# Mutating an antibody against a phosphopantetheine-binding protein

Target, a Streptomyces phosphopantetheine-binding protein: MKPAEIAALMAEVLQVNEFTEHDNFFELGGSSLLAVALVSKINEKSSAEVSLIDLIYAPTAAGITERLARGGAR

Starting antibody Fv (chains H: and L:, each numbered sequentially; unprefixed residues are the target's): VH: EVQLLQSGAELVRPGALVKLSCKASGFSVTRLIIHWVKQRPEQGLEWFGWIFSRVDYIIYDPKFQGKASITADTSSNTAYLQLSSLTSEDTAVYYCAGRSISNPDDVYWGQGTSVTVSS VL: DVLMTQTPLSLPVSLGDQASISCRSSQSIEPELDGPPLEWYLQKPGQSPKLLIYKASNRFSGVPDRFSGSGSGTDFTLKISRVEAEDLGVYYCFQDDKDNQTFGGGTKLEIK

Predicted complex (target, then binder):
């Protein structure tokens, strides 16, 4: 997935109009339920998987994209 | 400025339970990944867990599972470490360290809490 | 499990000497956006650890430029170009992957 696609999912989940590839999901209102929903949506559209802990350590669309590119396994 | 203030020294008996606190100021505890680190007398640093209280996610080093319970209370802006079934091996200084979720290269250390387990 | 091995365990120096401390990991430490999640700390007696270097090579705010970090993969080095009295203490490397955090065993920098 491209960073812009993940940023669009983050914007959708957070119900915000704009969300850049470098904006922090948790700083802009990410909650436990929203984090789980985001991870689920990413994993539906990606062949690699990310986890909630990946999102905690890489809470931006750019950061998640990099973890997906590495295969997301861990 | 972010500061972590830890609770005072503890002198406890074997088999007892102790709960240590790490109060954040200048920053919400929900914006920090709070790590806990043990240092026995004249020994090195030993990491044993972290909590991200925004989503109640907790990780433990397997060696400390069953010994340690890590929690946080957002209303008091405080993280907690509970140690159970204390033995002489638990005599140490316990540090909390907060890492900013928005800038993880910012790390803030508490002053440490000395726990002494004496028979 | 990632093991962090520091060498030497003790490093006696004269003030003004260059010092070099090695940290080797049992597994490659993968870079993130701006470097590997490998840090260096200094702990002086009776004090909390202080961050010196993050992402293997970046000096933390307020850290003198005589400290430098380098390395990648499994091999990392901290160098002090001119040791000063305030630099004495125990140095730790630390890796902070998402589900694996490990300190090295420490290197004591001391006079002699």
């Amino acid at each position: 997935m491209k960073p812009a696609e993940i940023a669009a999912l983050m914007a959708e989940v957070l119900q915000v109009n704009e969300f850049t590839e470098h904006d922090n999901f948790f700083e802009l209102g990410g909650s436990s339920l929203l984090a789980v929903a985001l991870v689920s949506k990413i994993n539906e559209k990606s062949s690699a998987e990310v986890s909630l802990i990946d999102l905690i350590y890489a809470p931006t669309a750019a950061g998640i994209t990099e973890r997906l590119a590495r295969g997301g396994a861990r | 400025e972010v500061q972590l203030l830890q609770s005072g020294a503890e002198l406890v008996r074997p088999g007892a339970l102790v709960k240590l606190s790490c109060k954040a100021s200048g920053f919400s505890v929900t914006r920090l990944i709070i790590h806990w680190v043990k240092q026995r007398p004249e020994q090195g640093l030993e990491w044993f867990g972290w909590i991200f209280s925004r989503v109640d996610y907790i990780i433990y080093d397997p060696k400390f599972q069953g010994k340690a319970s890590i929690t946080a209370d957002t209303s008091s802006n405080t993280a907690y470490l509970q140690l159970s079934s204390l033995t002489s091996e638990d005599t140490a200084v316990y540090y909390c360290a907060g890492r900013s979720i928005s800038n993880p290269d910012d790390v803030y250390w508490g002053q440490g809490t000395s726990v002494t387990v004496s028979s | 499990d990632v093991l962090m091995t520091q060498t030497p365990l003790s490093l006696p120096v004269s003030l003004g000497d260059q010092a070099s401390i090695s940290c080797r990991s049992s597994q490659s430490i993968e870079p993130e956006l701006d470097g590997p999640p490998l840090e260096w700390y200094l702990q002086k007696p009776g004090q909390s650890p202080k961050l010196l270097i993050y992402k293997a090579s970046n000096r933390f705010s307020g850290v003198p430029d005589r400290f430098s970090g380098s390395g990648s993969g499994t091999d990392f080095t901290l160098k002090i170009s001119r040791v000063e009295a305030e630099d004495l203490g125990v140095y730790y490397c630390f890796q902070d992957d998402k589900d694996n955090q490990t300190f090295g065993g420490g290197t004591k920098l001391e006079i002699k």

All structures and binding effects here are computed, not measured, and reflect how a structure prediction model judges each interface.

## Variant 1

Q: What do H:Trp50→Ala in CDR-H2 and L:Pro31→Trp in CDR-L1 do to the starting design, our baseline?

A: Predicted affinity is far lower, and no reliable pose emerges. In the baseline, H:Trp50 packs against Ile56 and Tyr57 and hydrogen-bonds to the latter, while the L:Pro31 backbone bonds to Arg70. Alanine cannot replace the large indole ring, though either mutation could be responsible.

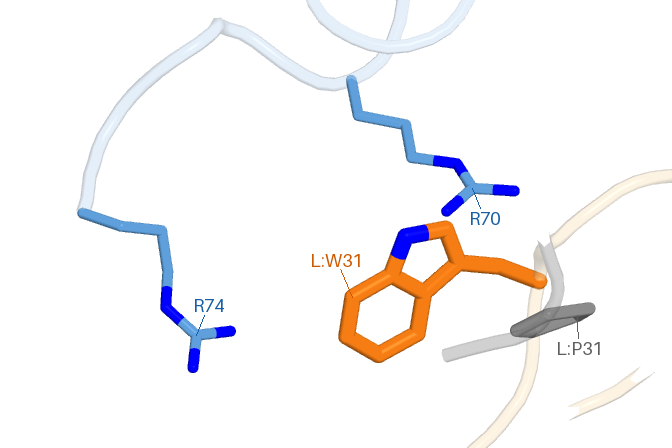
L:Pro31→Trp near Arg70 and Arg74, overlaid on the earlier pose, with the old side chain gray, the new orange and target residues blue. In every panel, a dashed line is a polar contact in that particular model; a bond that most other predictions lack is treated as absent in the text.

## Variant 2

Q: How do H:Phe52→Leu and H:Tyr57→Trp, both in CDR-H2, fare?

A: The variant scores far below the baseline, with its placement uncertain. The original rings cover a hydrophobic patch: H:Phe52 meets Phe26 and Ile56, and H:Tyr57 meets Leu52, Ile53 and Ile56. Shrinking one and enlarging the other may spoil the fit.

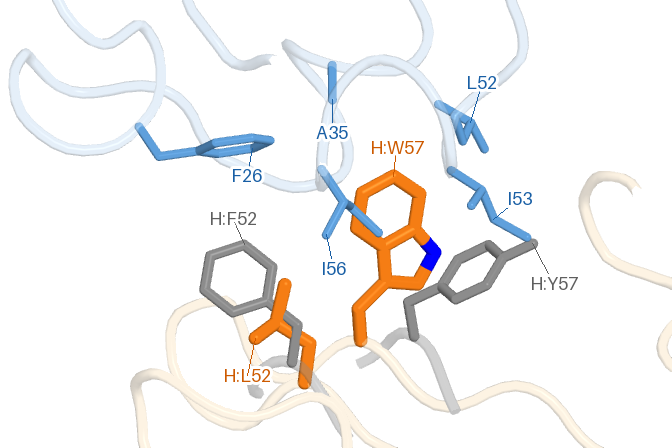
H:Tyr57→Trp and H:Phe52→Leu with Phe26, Leu52, Ile53 and Ile56.

## Variant 3

Q: What if H:Phe52→Leu is paired with L:Asp97→Lys in CDR-L3?

A: Predicted affinity is much lower, and the model cannot settle on a pose. Besides removing the ring against Phe26 and Ile56, this puts a positive charge where L:Asp97 forms a salt bridge with Arg74. Leucine is suspect, but is never tested alone.

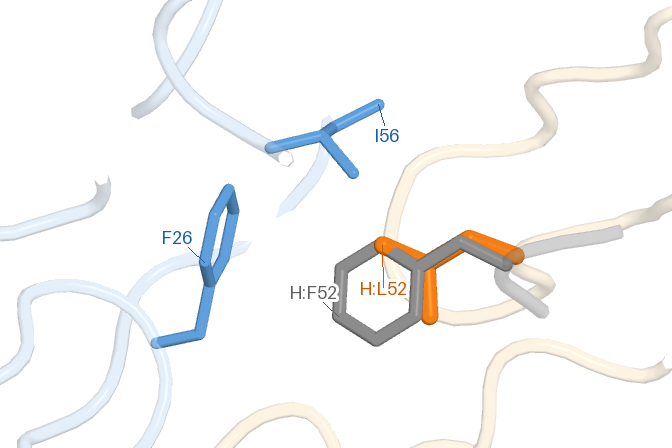
H:Phe52→Leu beside Phe26 and Ile56.

## Variant 4

Q: What follows from H:Trp50→Arg with L:Asp96→Trp in CDR-L3?

A: This pair scores far below the baseline and yields no trustworthy pose. Both original residues pack against and hydrogen-bond to the target's Tyr57, so disturbing them together plausibly dismantles its binding site.

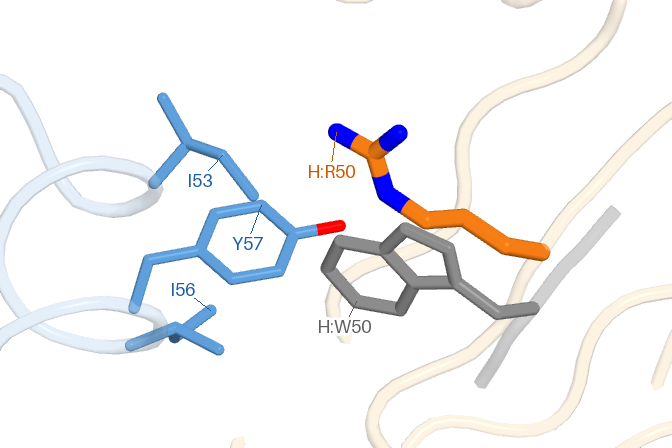
H:Trp50→Arg near Ile53, Ile56 and Tyr57.

## Variant 5

Q: What does H:Ser100→Gly do in CDR-H3?

A: Predicted affinity is higher, and this becomes the baseline. Neither residue touches the target consistently. Elsewhere, L:Asp97 gains a salt bridge with Arg67, while H:Ile101, H:Ser102 and L:Lys98 lose some packing. Glycine may let the loop settle differently, but the contacts give no clear explanation.

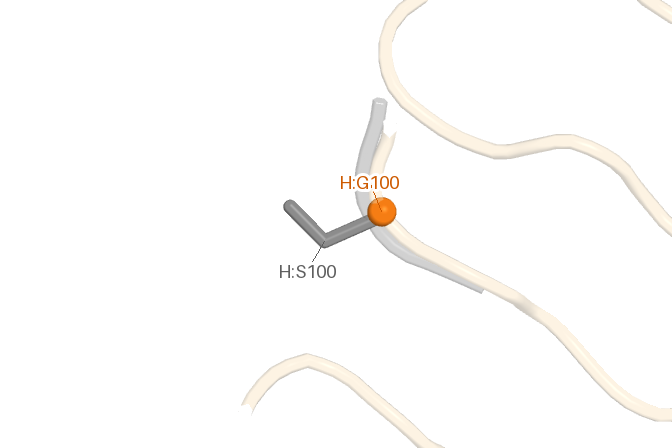
H:Ser100→Gly, with no target residue close enough to draw.

## Variant 6

Q: How does H:Ser102→Ala in CDR-H3 combine with L:Asp97→Ser?

A: The combination scores well below the baseline. H:Ser102 trades its hydrogen bond to Asn24 for packing against Asn24 and Glu27. L:Asp97 gives up salt bridges with Arg67 and Arg70, and its replacement only grazes Tyr57. Either polar loss could matter.

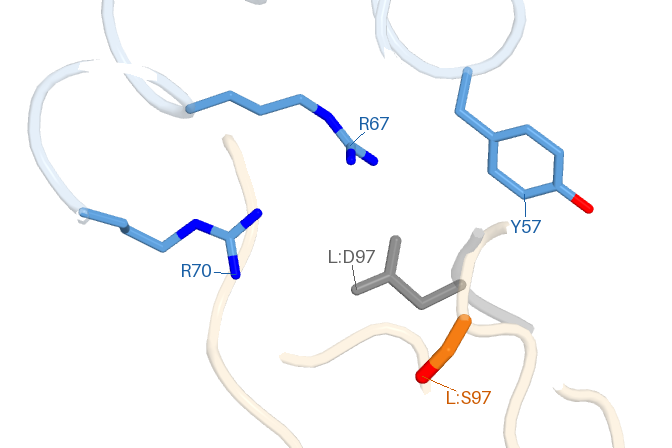
L:Asp97→Ser with Tyr57, Arg67 and Arg70.

## Variant 7

Q: What about L:Glu30→Asp in CDR-L1 and L:Gln101→Arg in CDR-L3?

A: The variant scores above the baseline, and both mutations carry forward. The shorter aspartate only brushes Arg70, where glutamate packs, and the arginine keeps glutamine's hydrogen bond to Tyr57. H:Ser102 gains packing on Asn24, while L:Asp97 loses its bridge to Arg67. These shifts do not reveal why the pair helps.

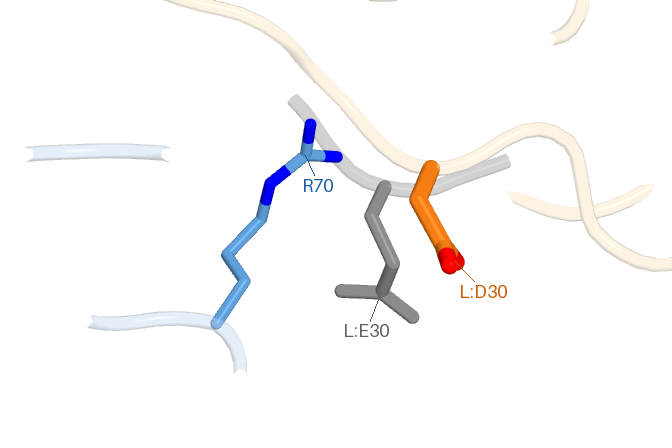
L:Glu30→Asp beside Arg70.

## Variant 8

Q: What is the effect of H:Arg31→Ile in CDR-H1?

A: Predicted affinity is lower. Arginine forms a salt bridge with Glu27, whereas isoleucine makes no lasting contact. A new hydrogen bond from H:Ser102 to Glu27 apparently cannot compensate.

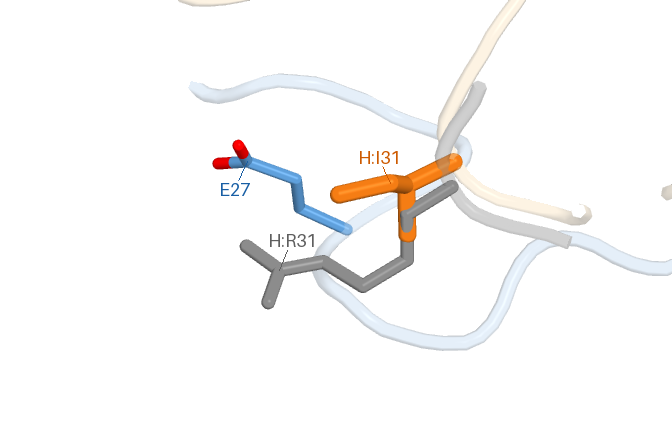
H:Arg31→Ile near Glu27.

## Variant 9

Q: And the polar substitution H:Arg31→Asn?

A: It also scores below the baseline. Again the Glu27 bridge disappears and H:Ser102 bonds there instead; the L:Pro31 backbone also loses Arg70. Together with isoleucine, this suggests that arginine's charge and reach matter more than polarity alone.

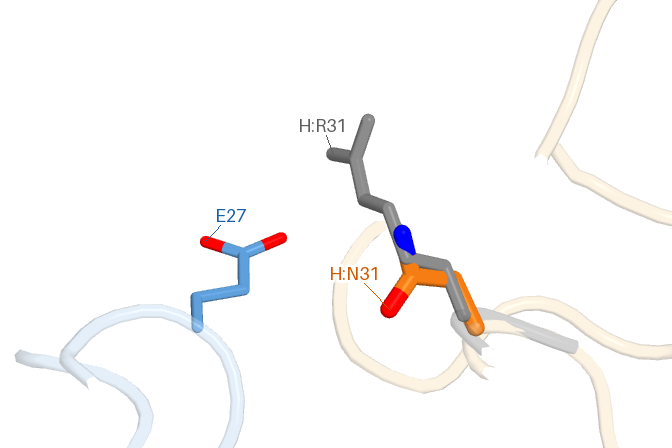
H:Arg31→Asn near Glu27.

## Variant 10

Q: What happens with H:Arg31→Val plus H:Ile59→Phe in CDR-H2?

A: Predicted affinity is far lower, leaving no dependable pose. Valine cannot form the Glu27 salt bridge, and phenylalanine adds bulk where H:Ile59 rests on Ile53. This variant cannot separate the effects.

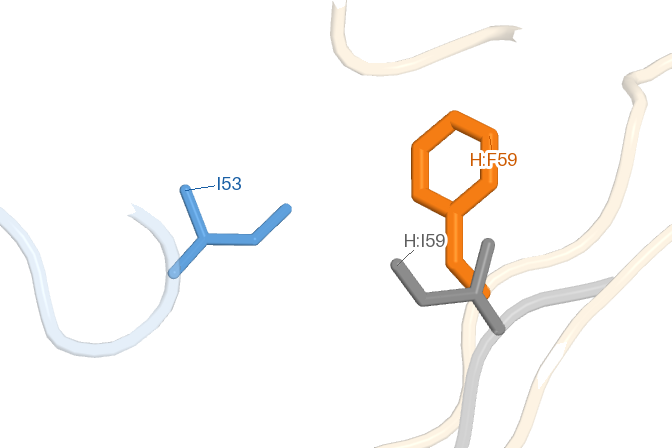
H:Ile59→Phe beside Ile53.

## Variant 11

Q: How do L:Leu33→Val in CDR-L1 and L:Arg101→Tyr compare with the baseline?

A: They score far below it. Valine still touches Glu66 but loses leucine's packing on Gly63 and its backbone hydrogen bond to Glu66. The new tyrosine only skims Ile53 and Tyr57, dropping the hydrogen bond to the latter, and L:Asp96 stops packing there too. Either mutation may loosen the light chain's hold.

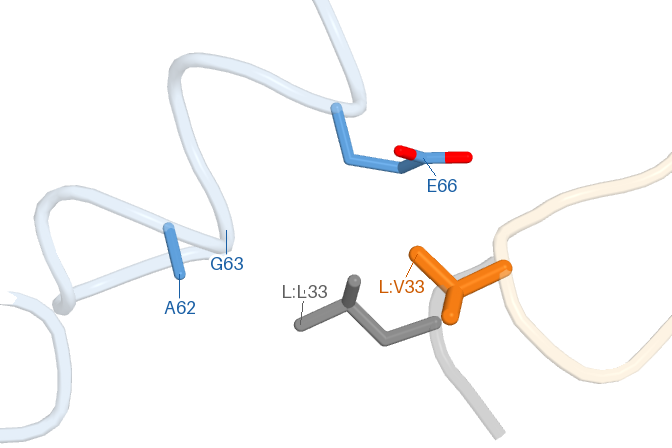
L:Leu33→Val with Ala62, Gly63 and Glu66.

## Variant 12

Q: What results from H:Arg31→His and L:Leu33→Asp?

A: The predicted affinity is lower. Histidine does not maintain the Glu27 bridge. Aspartate replaces leucine's packing and backbone bond with a negative charge near Glu66, which probably repels it. Both changes could contribute.

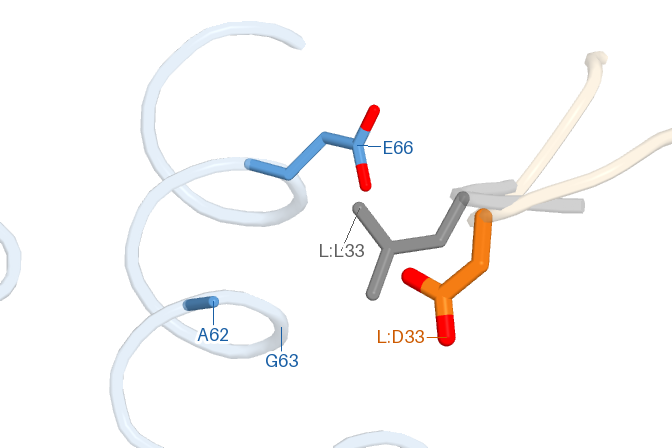
L:Leu33→Asp with Ala62, Gly63 and Glu66.

## Variant 13

Q: Where do H:Tyr57→Phe and L:Pro31→Leu leave the design?

A: It scores below the baseline. Phenylalanine still covers Leu52, Ile53 and Ile56, and leucine keeps the backbone bond to Arg70. Nearby, H:Trp50 loses Ile53 and H:Val55 loses Ile56, although H:Ser102 gains hydrogen bonds. Looser hydrophobic packing is a possible cause.

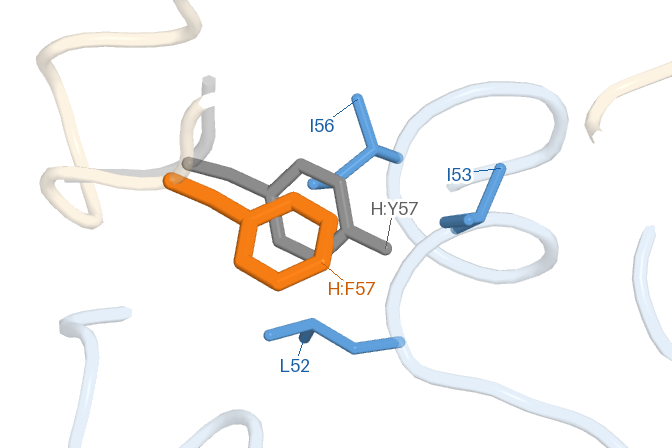
H:Tyr57→Phe against Leu52, Ile53 and Ile56.

## Variant 14

Q: What does H:Ile59→Phe do alone?

A: Predicted affinity is far lower. The ring still packs on Ile53, and H:Ser102 and L:Glu32 even gain polar contacts, so the contacts do not explain the drop. The ring may fit poorly here, which could also account for much of variant 10's result.

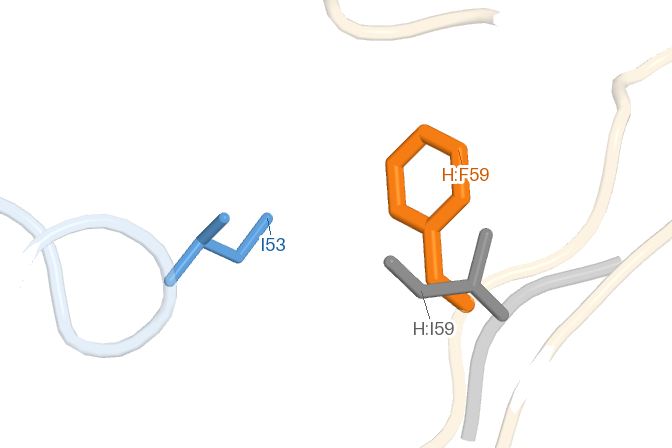
H:Ile59→Phe against Ile53.

## Variant 15

Q: What comes of H:Pro104→Arg and H:Val107→Ile, both in CDR-H3?

A: The pair scores above the baseline and replaces it. Neither original residue has a steady target contact; afterward, only the arginine lightly touches Tyr57. H:Ser102 exchanges packing on Asn24 for a hydrogen bond to Glu27, and L:Lys98 regains packing on Tyr57. The benefit may be indirect, through loop shape, and neither mutation can be credited alone.

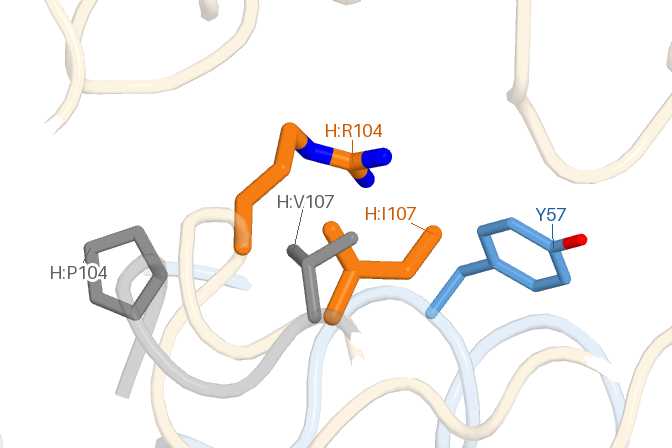
H:Pro104→Arg and H:Val107→Ile, with the target's Tyr57.

## Variant 16

Q: How does H:Tyr57→Phe fare alongside its neighbor H:Ile58→Val?

A: Predicted affinity is lower. Phenylalanine keeps tyrosine's packing partners, and position H:58 makes no steady contact either way. H:Val55 again loses Ile56, L:Lys98 loses Tyr57, and H:Arg104 sits near the like-charged Arg67. Both variants with this phenylalanine fall short, hinting that the hydroxyl helps, though each carries another mutation.

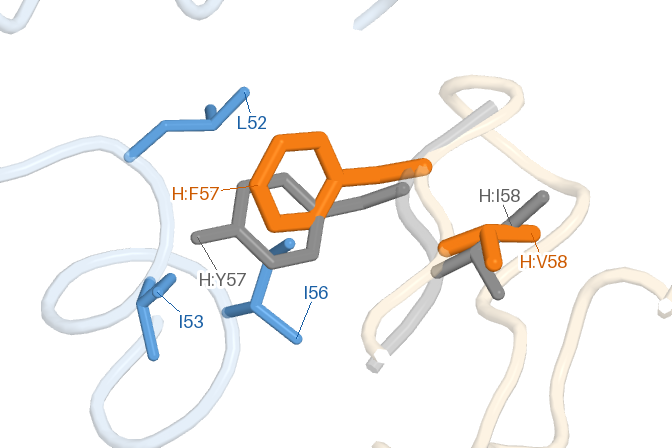
H:Tyr57→Phe and H:Ile58→Val with Leu52, Ile53 and Ile56.

## What the target wants

The best design is variant 15, which scores far above the start with a confidently modelled interface. It carries H:Ser100→Gly, H:Pro104→Arg, H:Val107→Ile, L:Glu30→Asp and L:Gln101→Arg.

Final sequence: VH: EVQLLQSGAELVRPGALVKLSCKASGFSVTRLIIHWVKQRPEQGLEWFGWIFSRVDYIIYDPKFQGKASITADTSSNTAYLQLSSLTSEDTAVYYCAGRGISNRDDIYWGQGTSVTVSS VL: DVLMTQTPLSLPVSLGDQASISCRSSQSIDPELDGPPLEWYLQKPGQSPKLLIYKASNRFSGVPDRFSGSGSGTDFTLKISRVEAEDLGVYYCFQDDKDNRTFGGGTKLEIK

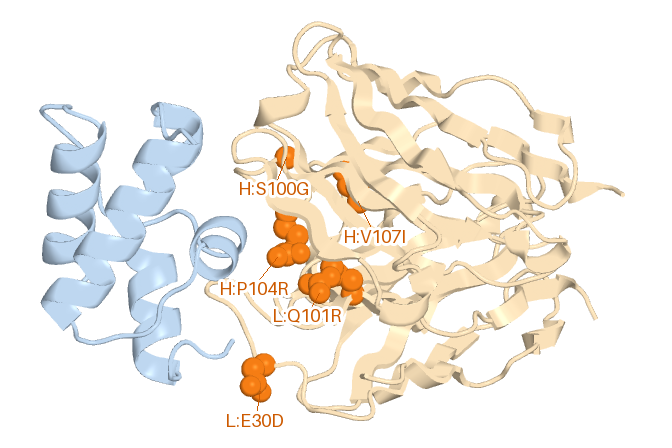
The final complex, target pale blue and binder pale orange, with side chains that differ from the start as orange spheres.

The predictions favor a closely fitted hydrophobic cover over Phe26, Leu52, Ile53, Ile56 and Tyr57: aromatic rings at H:Trp50, H:Phe52 and H:Tyr57, with aliphatic side chains at H:Val55, H:Ile59 and H:Ile101. The target's Tyr57 also takes hydrogen bonds from H:Trp50, L:Asp96 and L:Arg101.

Around this patch, they favor complementary charges. H:Arg31 pairs with Glu27, L:Lys98 with Asp54, L:Glu32 with Arg67 and L:Asp30 with Arg74. Beside Glu66, the uncharged L:Leu33 supplies packing and a backbone hydrogen bond.

They disfavor removing the charge at H:31 or placing phenylalanine at H:59. Less certainly, since these changes come in pairs, they argue against altering the CDR-H2 aromatics, removing the acid at L:97, or putting an acid beside Glu66. The predicted gains come from keeping the core residues and adjusting the loops around them, especially CDR-H3 positions with little direct contact.